# Designing a nanobody against an ASCH domain-containing protein

Target, an ASCH domain-containing protein: MADLHLALKGEYFDAIKAGTKTEEYRLCTPYWMKRLASPFGLYDRIVLTRGYPHHDDADRRLVLPWQGYTIKQITHPHFGPDPVTVYAIGVRIDDMGHR

Starting nanobody, numbered sequentially along the chain: QLQLQESGPGLVKPSETLSLTCTVSGGSVSSSDSLWGWIRQPPGKGLEWIGHIFNGEIIAYNPSLENRVTISVDTSKNQFSLKLSSVTAADTAVYYCARFSQTEGRRPTIDVRGQGTLVTVSS

A model of the two together, with the target as the first chain:
Amino acid sequence: MADLHLALKGEYFDAIKAGTKTEEYRLCTPYWMKRLASPFGLYDRIVLTRGYPHHDDADRRLVLPWQGYTIKQITHPHFGPDPVTVYAIGVRIDDMGHR
Amino acid sequence: QLQLQESGPGLVKPSETLSLTCTVSGGSVSSSDSLWGWIRQPPGKGLEWIGHIFNGEIIAYNPSLENRVTISVDTSKNQFSLKLSSVTAADTAVYYCARFSQTEGRRPTIDVRGQGTLVTVSS
Repeated sequence: MADLHLALKGEYFDAIKAGTKTEEYRLCTPYWMKRLASPFGLYDRIVLTRGYPHHDDADRRLVLPWQGYTIKQITHPHFGPDPVTVYAIGVRIDDMGHR
Repeated sequence: QLQLQESGPGLVKPSETLSLTCTVSGGSVSSSDSLWGWIRQPPGKGLEWIGHIFNGEIIAYNPSLENRVTISVDTSKNQFSLKLSSVTAADTAVYYCARFSQTEGRRPTIDVRGQGTLVTVSS
């Protein structure tokens, strides 16, 4: 079982948990390319945390099925005023294993 | 219509470099928002991703191969290429070049694929 772990700022974690945020962004750097780029899936699940909680703090942890990503160019306050190229990682709550 | 065709030697000796070229026709290797890449299928096994390139600049490789693989683009010939160094019998496979389509928040999928070329690593 392979899990991708992402630690998030509280506002982004809370929005994902509420279902209002459906994508999480990472810059297309060598680090993230190695961790994400395979189109055939490197991971079974994505584990999101609100900051860096103790491992048994379930209230600050959200486990989703791995949903893939796209590569796109965005402008986002977190990355500054200029467009950047990101992995847009799927973090939809309502996509949790429906058939 | 967009077509992809692999070319290169079908037989490579152990420890040598496997070299393949994908020729793109009916479209441009430089078209924006497209991923171009290589996959392979070893005998009796599933598809394995080798690597891809986005917009001619952002290259990603399968971590298990990254020390041995190079993908490059030649826009003047409308081609992209694969080099895989230090091959062994484990690298025997059908190799495909492909364009990957993207759906927002979901996995890239193979949009167009070449017919595939068998590369055998044998003395």

All structures and binding outcomes here are computed predictions of the interface, untested by experiment.

1. Problem: The starting nanobody has no reliable pose on the target, so its contacts are unknown. What do the replacements Phe54Ile in CDR2 and Arg106His and Arg107His in CDR3 do? Solution: The variant ranks worse. It also lacks a reliable pose, leaving no contacts to explain the result.

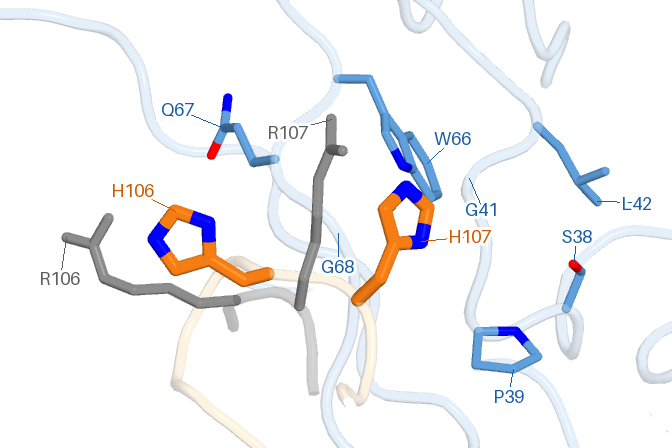
Arg106His and Arg107His near target Pro39, Trp66 and Gln67, with old side chains gray, new ones orange and target residues blue. Each close-up shows one of several predicted models, with close polar atoms joined by dashes; the description keeps to bonds found in a majority of the models.

2. Problem: Again from the start, what happens when Ala60Lys in CDR2 and Gly105Lys in CDR3 add two positive charges? Solution: Predicted binding is reduced. The nanobody's placement stays uncertain, and so does the cause.

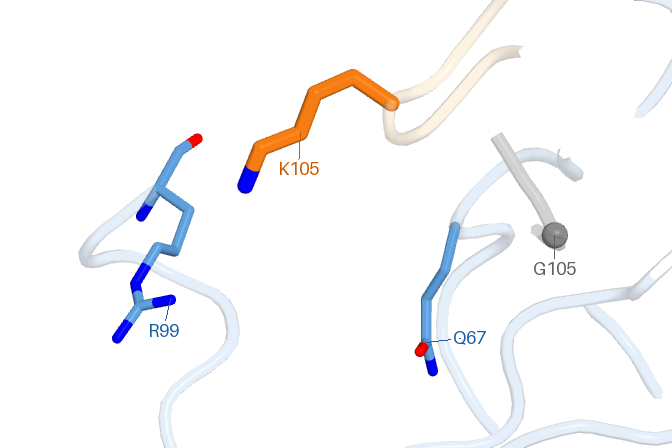
Gly105Lys near target Gln67 and Arg99, with the old binder laid onto the new pose.

3. Problem: How does the starting design respond to two aromatic rings in CDR3, Glu104Tyr and Pro108Tyr? Solution: The pair is predicted to weaken binding, with no dependable pose to show why.

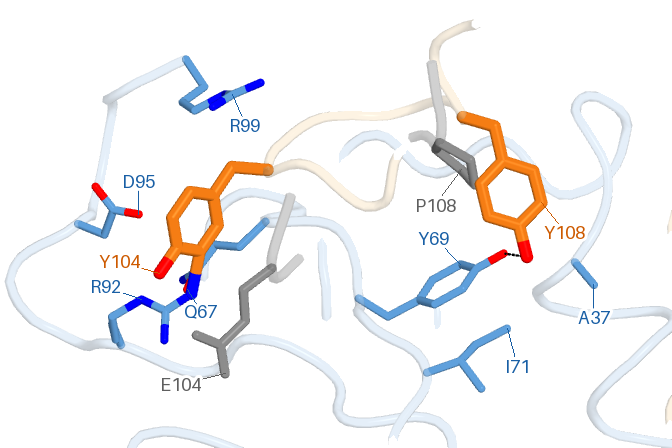
Glu104Tyr and Pro108Tyr near target Tyr69, Ile71 and Arg92, with the old binder laid onto the new pose.

4. Problem: What if the starting CDR3 takes Gln102Glu, Gly105Met and Pro108Val, an acid and two hydrophobic side chains? Solution: This ranks worse, again without interpretable contacts. The start remains the best design so far.

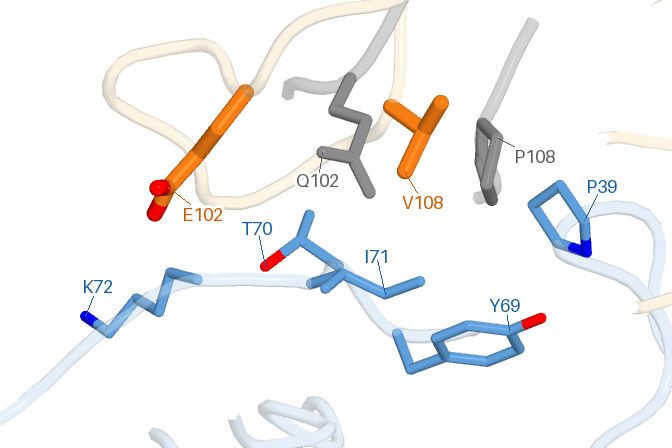
Gln102Glu and Pro108Val near target Pro39, Tyr69 and Ile71.

5. Problem: In the starting CDR3, Glu104Asp shortens an acid and Arg107Thr trades a long, charged side chain for a small polar one. What follows? Solution: Predicted binding is improved, and both replacements are kept. A credible pose emerges, with Thr107 resting against target Phe40, hydrogen-bonding to the backbone of target Pro39 and pairing backbone to backbone with target Gln67. Asp104 makes a backbone hydrogen bond to target Arg92, although it lies near the like charge of target Glu23. The smaller residue at 107 may let the loop approach closely, but neither replacement is tested alone.

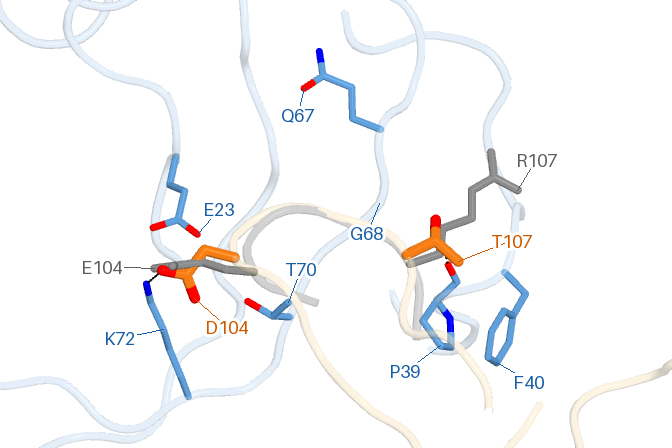
Glu104Asp and Arg107Thr near target Glu23, Pro39, Phe40 and Gln67.

6. Problem: In this new design, binder Ala60 grazes target Ala37, binder Thr103 grazes target Thr70, and binder Thr107 meets target Pro39, Phe40 and Gln67. How do Ala60Trp, Thr103Asn and Thr107Ile fare? Solution: They rank far worse, and the pose becomes unreliable. Isoleucine cannot make a side-chain hydrogen bond and tryptophan may crowd the interface, though the three effects cannot be separated.

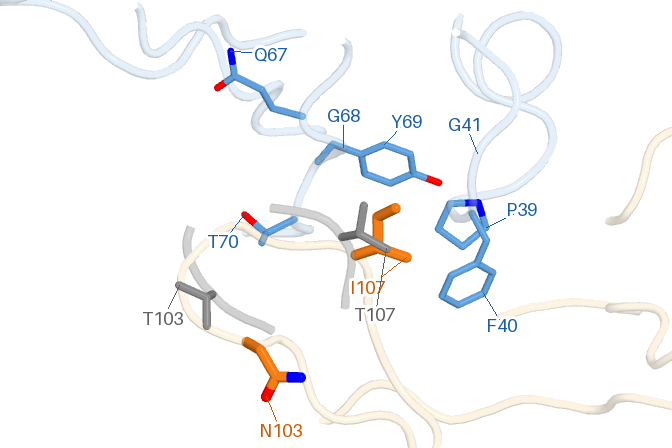
Thr103Asn and Thr107Ile near target Pro39, Phe40 and Thr70.

7. Problem: Binder Gly105 makes backbone hydrogen bonds to target Glu23 and Arg92, while binder Thr103 brushes target Thr70. What do Thr103Ile and Gly105Arg do? Solution: They are predicted to impair binding, and no clear pose remains. The loop may need glycine's flexibility to present its backbone, although the isoleucine could also contribute.

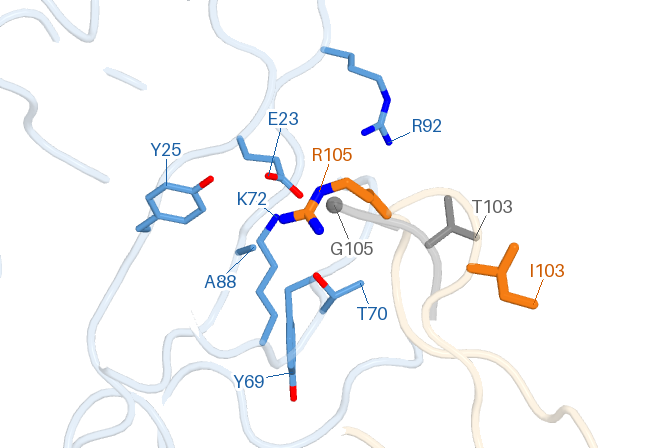
Thr103Ile and Gly105Arg near target Glu23, Thr70 and Arg92, with the variant laid onto the earlier pose.

8. Problem: Binder Leu35 in CDR1 lightly contacts target Ile71, and binder Asp104 and Gly105 sit by target Glu23 and Arg92. What comes of Leu35Gln, Asp104Ser and Gly105Lys? Solution: The variant ranks worse and cannot be placed reliably. Any relief of repulsion from target Glu23 may be outweighed by losing the glycine, the acid or the hydrophobic leucine.

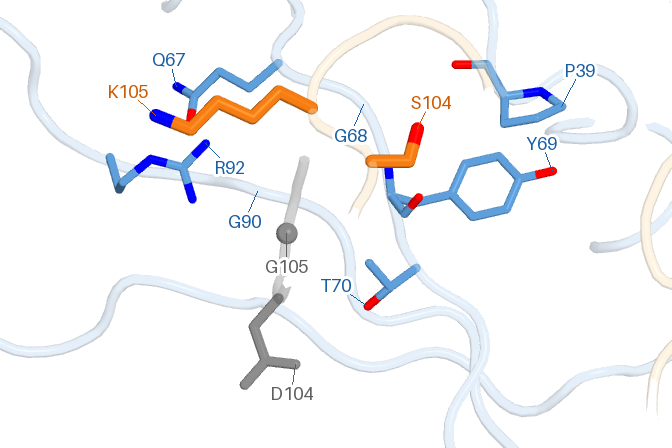
Asp104Ser and Gly105Lys near target Thr70 and Arg92, with the variant laid onto the earlier pose.

9. Problem: Binder Arg106 lies against target Arg92 despite their like charges, and binder Pro108 rests on target Pro39 and Phe40. What about Arg106His with Pro108Glu? Solution: Predicted binding is greatly reduced, and the pose is uncertain. A carboxylate probably suits this hydrophobic patch poorly, though the histidine's share is unknown.

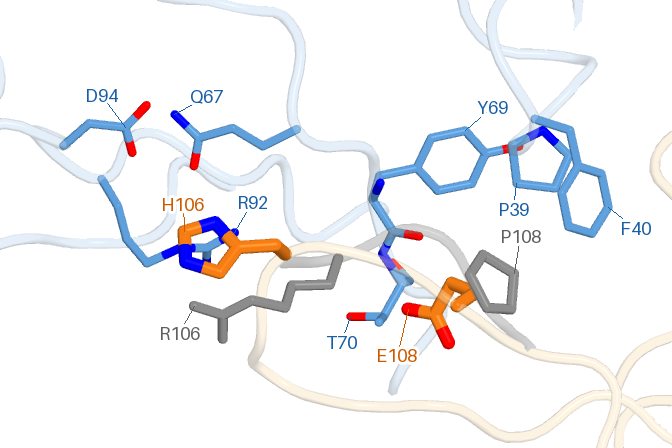
Arg106His and Pro108Glu near target Pro39, Phe40 and Arg92, with the variant laid onto the earlier pose.

10. Problem: Binder Ser32 in CDR1 has no consistent contact, while binder Thr107 still engages target Pro39, Phe40 and Gln67. How do Ser32Arg and Thr107Asn compare? Solution: They rank better, giving a new best design so far. Arg32 finds no lasting partner, and Asn107 sits against target Gly68 in place of threonine's contacts. These contacts do not explain the gain.

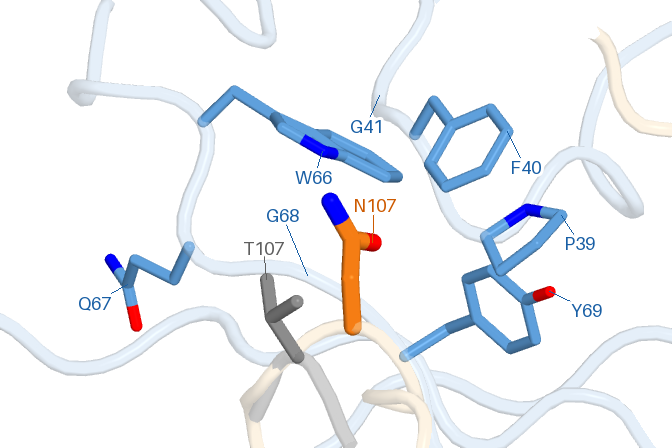
Thr107Asn near target Pro39, Phe40, Gln67 and Gly68.

11. Problem: Binder Pro108 now nestles against target Pro39 and Tyr69. What does Pro108Ser do alone? Solution: It is predicted to weaken binding sharply. Serine keeps the contact with target Pro39 but loses Tyr69. Elsewhere, binder Phe54 leaves target Lys72, binder Thr103 loses its backbone hydrogen bond to target Thr70, and binder Asp104 is no longer near target Glu23. Such scattered changes suggest that proline's rigid ring shapes the loop as well as supplying a nonpolar surface.

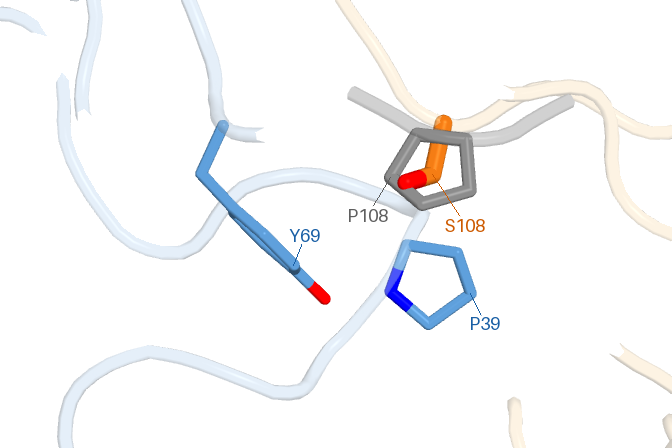
Pro108Ser beside target Pro39 and Tyr69.

12. Problem: Binder Phe54 presses against target Ile71, Lys72 and Thr85, binder Gly105 makes a backbone hydrogen bond to target Thr70, and binder Arg106 skims target Gln67 through Thr70. What follows from Phe54Asn, Gly105Gln and Arg106Gly? Solution: The variant ranks far worse, with no trustworthy pose. Lost aromatic packing and altered CDR3 flexibility are both plausible causes.

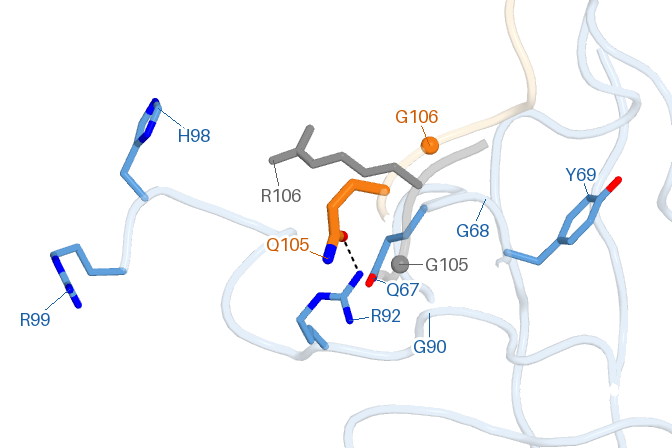
Gly105Gln and Arg106Gly near target Gln67, Tyr69 and Arg92.

13. Problem: Binder Thr103 makes a backbone hydrogen bond to target Thr70. What happens when Thr103Val exchanges its hydroxyl for a methyl group? Solution: This is predicted to strengthen binding and is carried forward. Val103 only grazes target Thr70, binder Gly105 loses its bond to that residue, and binder Pro108 leaves target Pro39. In exchange, binder Arg106 pairs backbone to backbone with target Gln67, and binder Asn107 hydrogen-bonds to target Trp66. The benefit seems to be indirect, through a resettling of the loop.

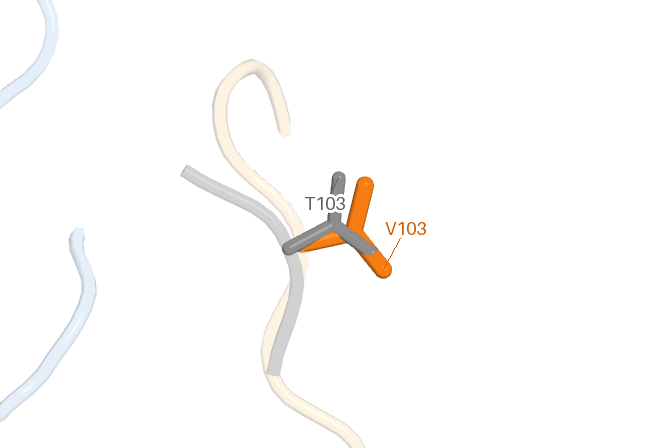
Thr103Val, with no target residue close enough to be drawn.

14. Problem: Binder Ser101 in CDR3 has no persistent contact with the target. What does Ser101Lys do? Solution: Predicted binding is essentially unchanged, and the replacement is not kept in this round. Lysine finds no regular partner either, which may be why it matters little.

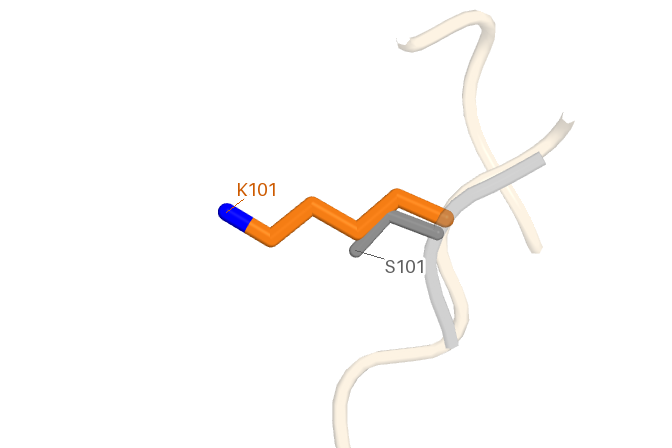
Ser101Lys, with no target residue near enough to appear.

15. Problem: Binder Pro108 now leans on target Tyr69 only. How does Pro108Asp fare? Solution: It is predicted to impair binding severely, leaving no reliable pose. Since neutral serine was also costly, losing the ring is a likelier common cause than charge alone.

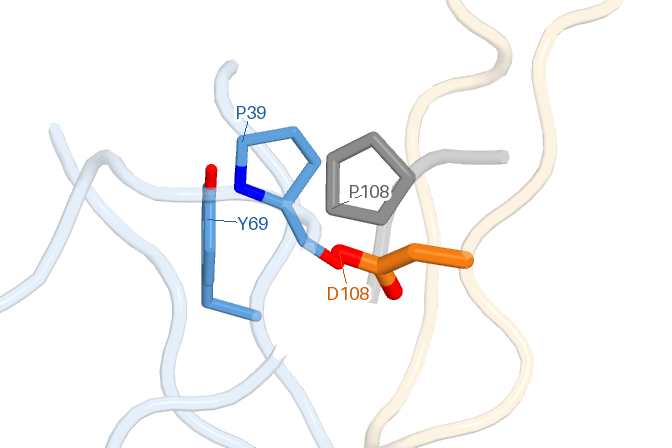
Pro108Asp beside target Pro39 and Tyr69, with the variant laid onto the earlier pose.

16. Problem: Binder Asp33 in CDR1 just reaches target Gln73, while binder Gly56 in CDR2 and Ser101 have no consistent contacts. What do Asp33Asn, Gly56Leu and Ser101Lys do together? Solution: They rank better, and all are kept. None of the new residues holds a stable contact, but binder Ile58 now meets target Cys28 and binder Phe54 leaves target Lys72. CDR2 may have shifted. Ser101Lys alone made little difference, which points to the other replacements or to the combination.

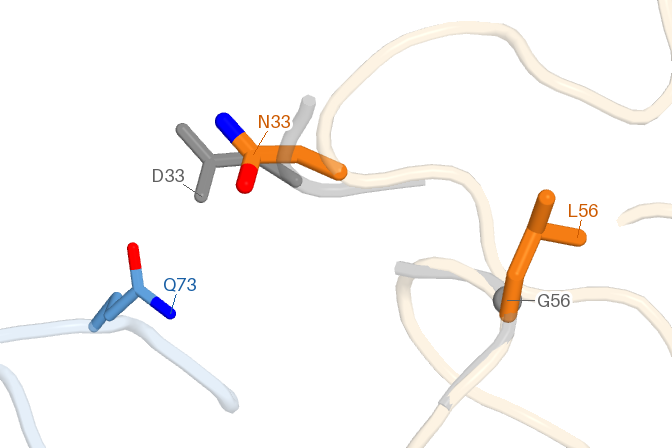
Asp33Asn and Gly56Leu, shown with target Gln73.

The best design overall comes from round 16 and ranks far better than the start, with a confidently predicted interface. Relative to the start, it carries Ser32Arg, Asp33Asn, Gly56Leu, Ser101Lys, Thr103Val, Glu104Asp and Arg107Asn.

Final nanobody: QLQLQESGPGLVKPSETLSLTCTVSGGSVSSRNSLWGWIRQPPGKGLEWIGHIFNLEIIAYNPSLENRVTISVDTSKNQFSLKLSSVTAADTAVYYCARFKQVDGRNPTIDVRGQGTLVTVSS

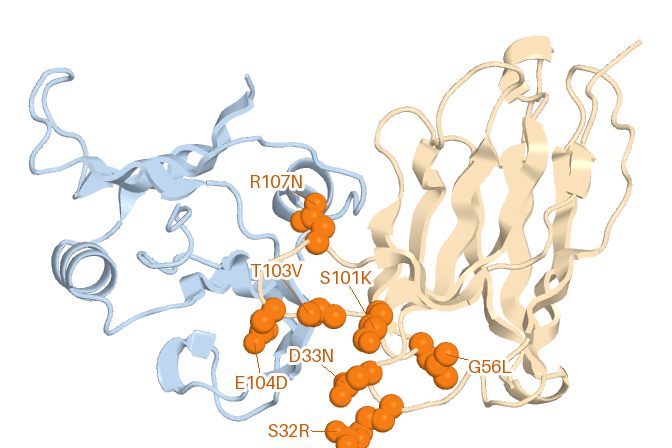
The final complex, with the target pale blue, the binder pale orange and side chains that differ from the start as orange spheres.

Against this target, the predictions favor nonpolar cover for two patches. The target's Pro39–Phe40 loop is covered by binder framework residues Ile39, Leu47 and Trp49, together with Phe100 and Ile110 of CDR3. On the target's strands, Tyr69 meets binder Pro108, Ile71 meets binder Leu35, Phe54 and Gln102, and Thr85 meets binder Phe54 and Ile58. Of these binder residues, only Pro108 is tested by single replacements, and proline is strongly preferred there over serine or aspartate.

Around this packing, the predictions favor a compact, neutral polar residue at binder position 107, where asparagine hydrogen-bonds to target Trp66 and the backbone of target Pro39. Binder Gln102 and Arg106 add hydrogen bonds to the target's backbone. Acids at binder positions 104 and 66 form modelled salt bridges with target Arg92 and Lys34 respectively, although Asp104 remains near target Glu23. At binder position 103, valine is preferred over threonine.

Above all, the predictions argue against replacing binder Pro108. They also favor keeping binder Phe54, Gly105 and Arg106, though less conclusively: every variant that changes one of them ranks worse, but each carries other replacements too.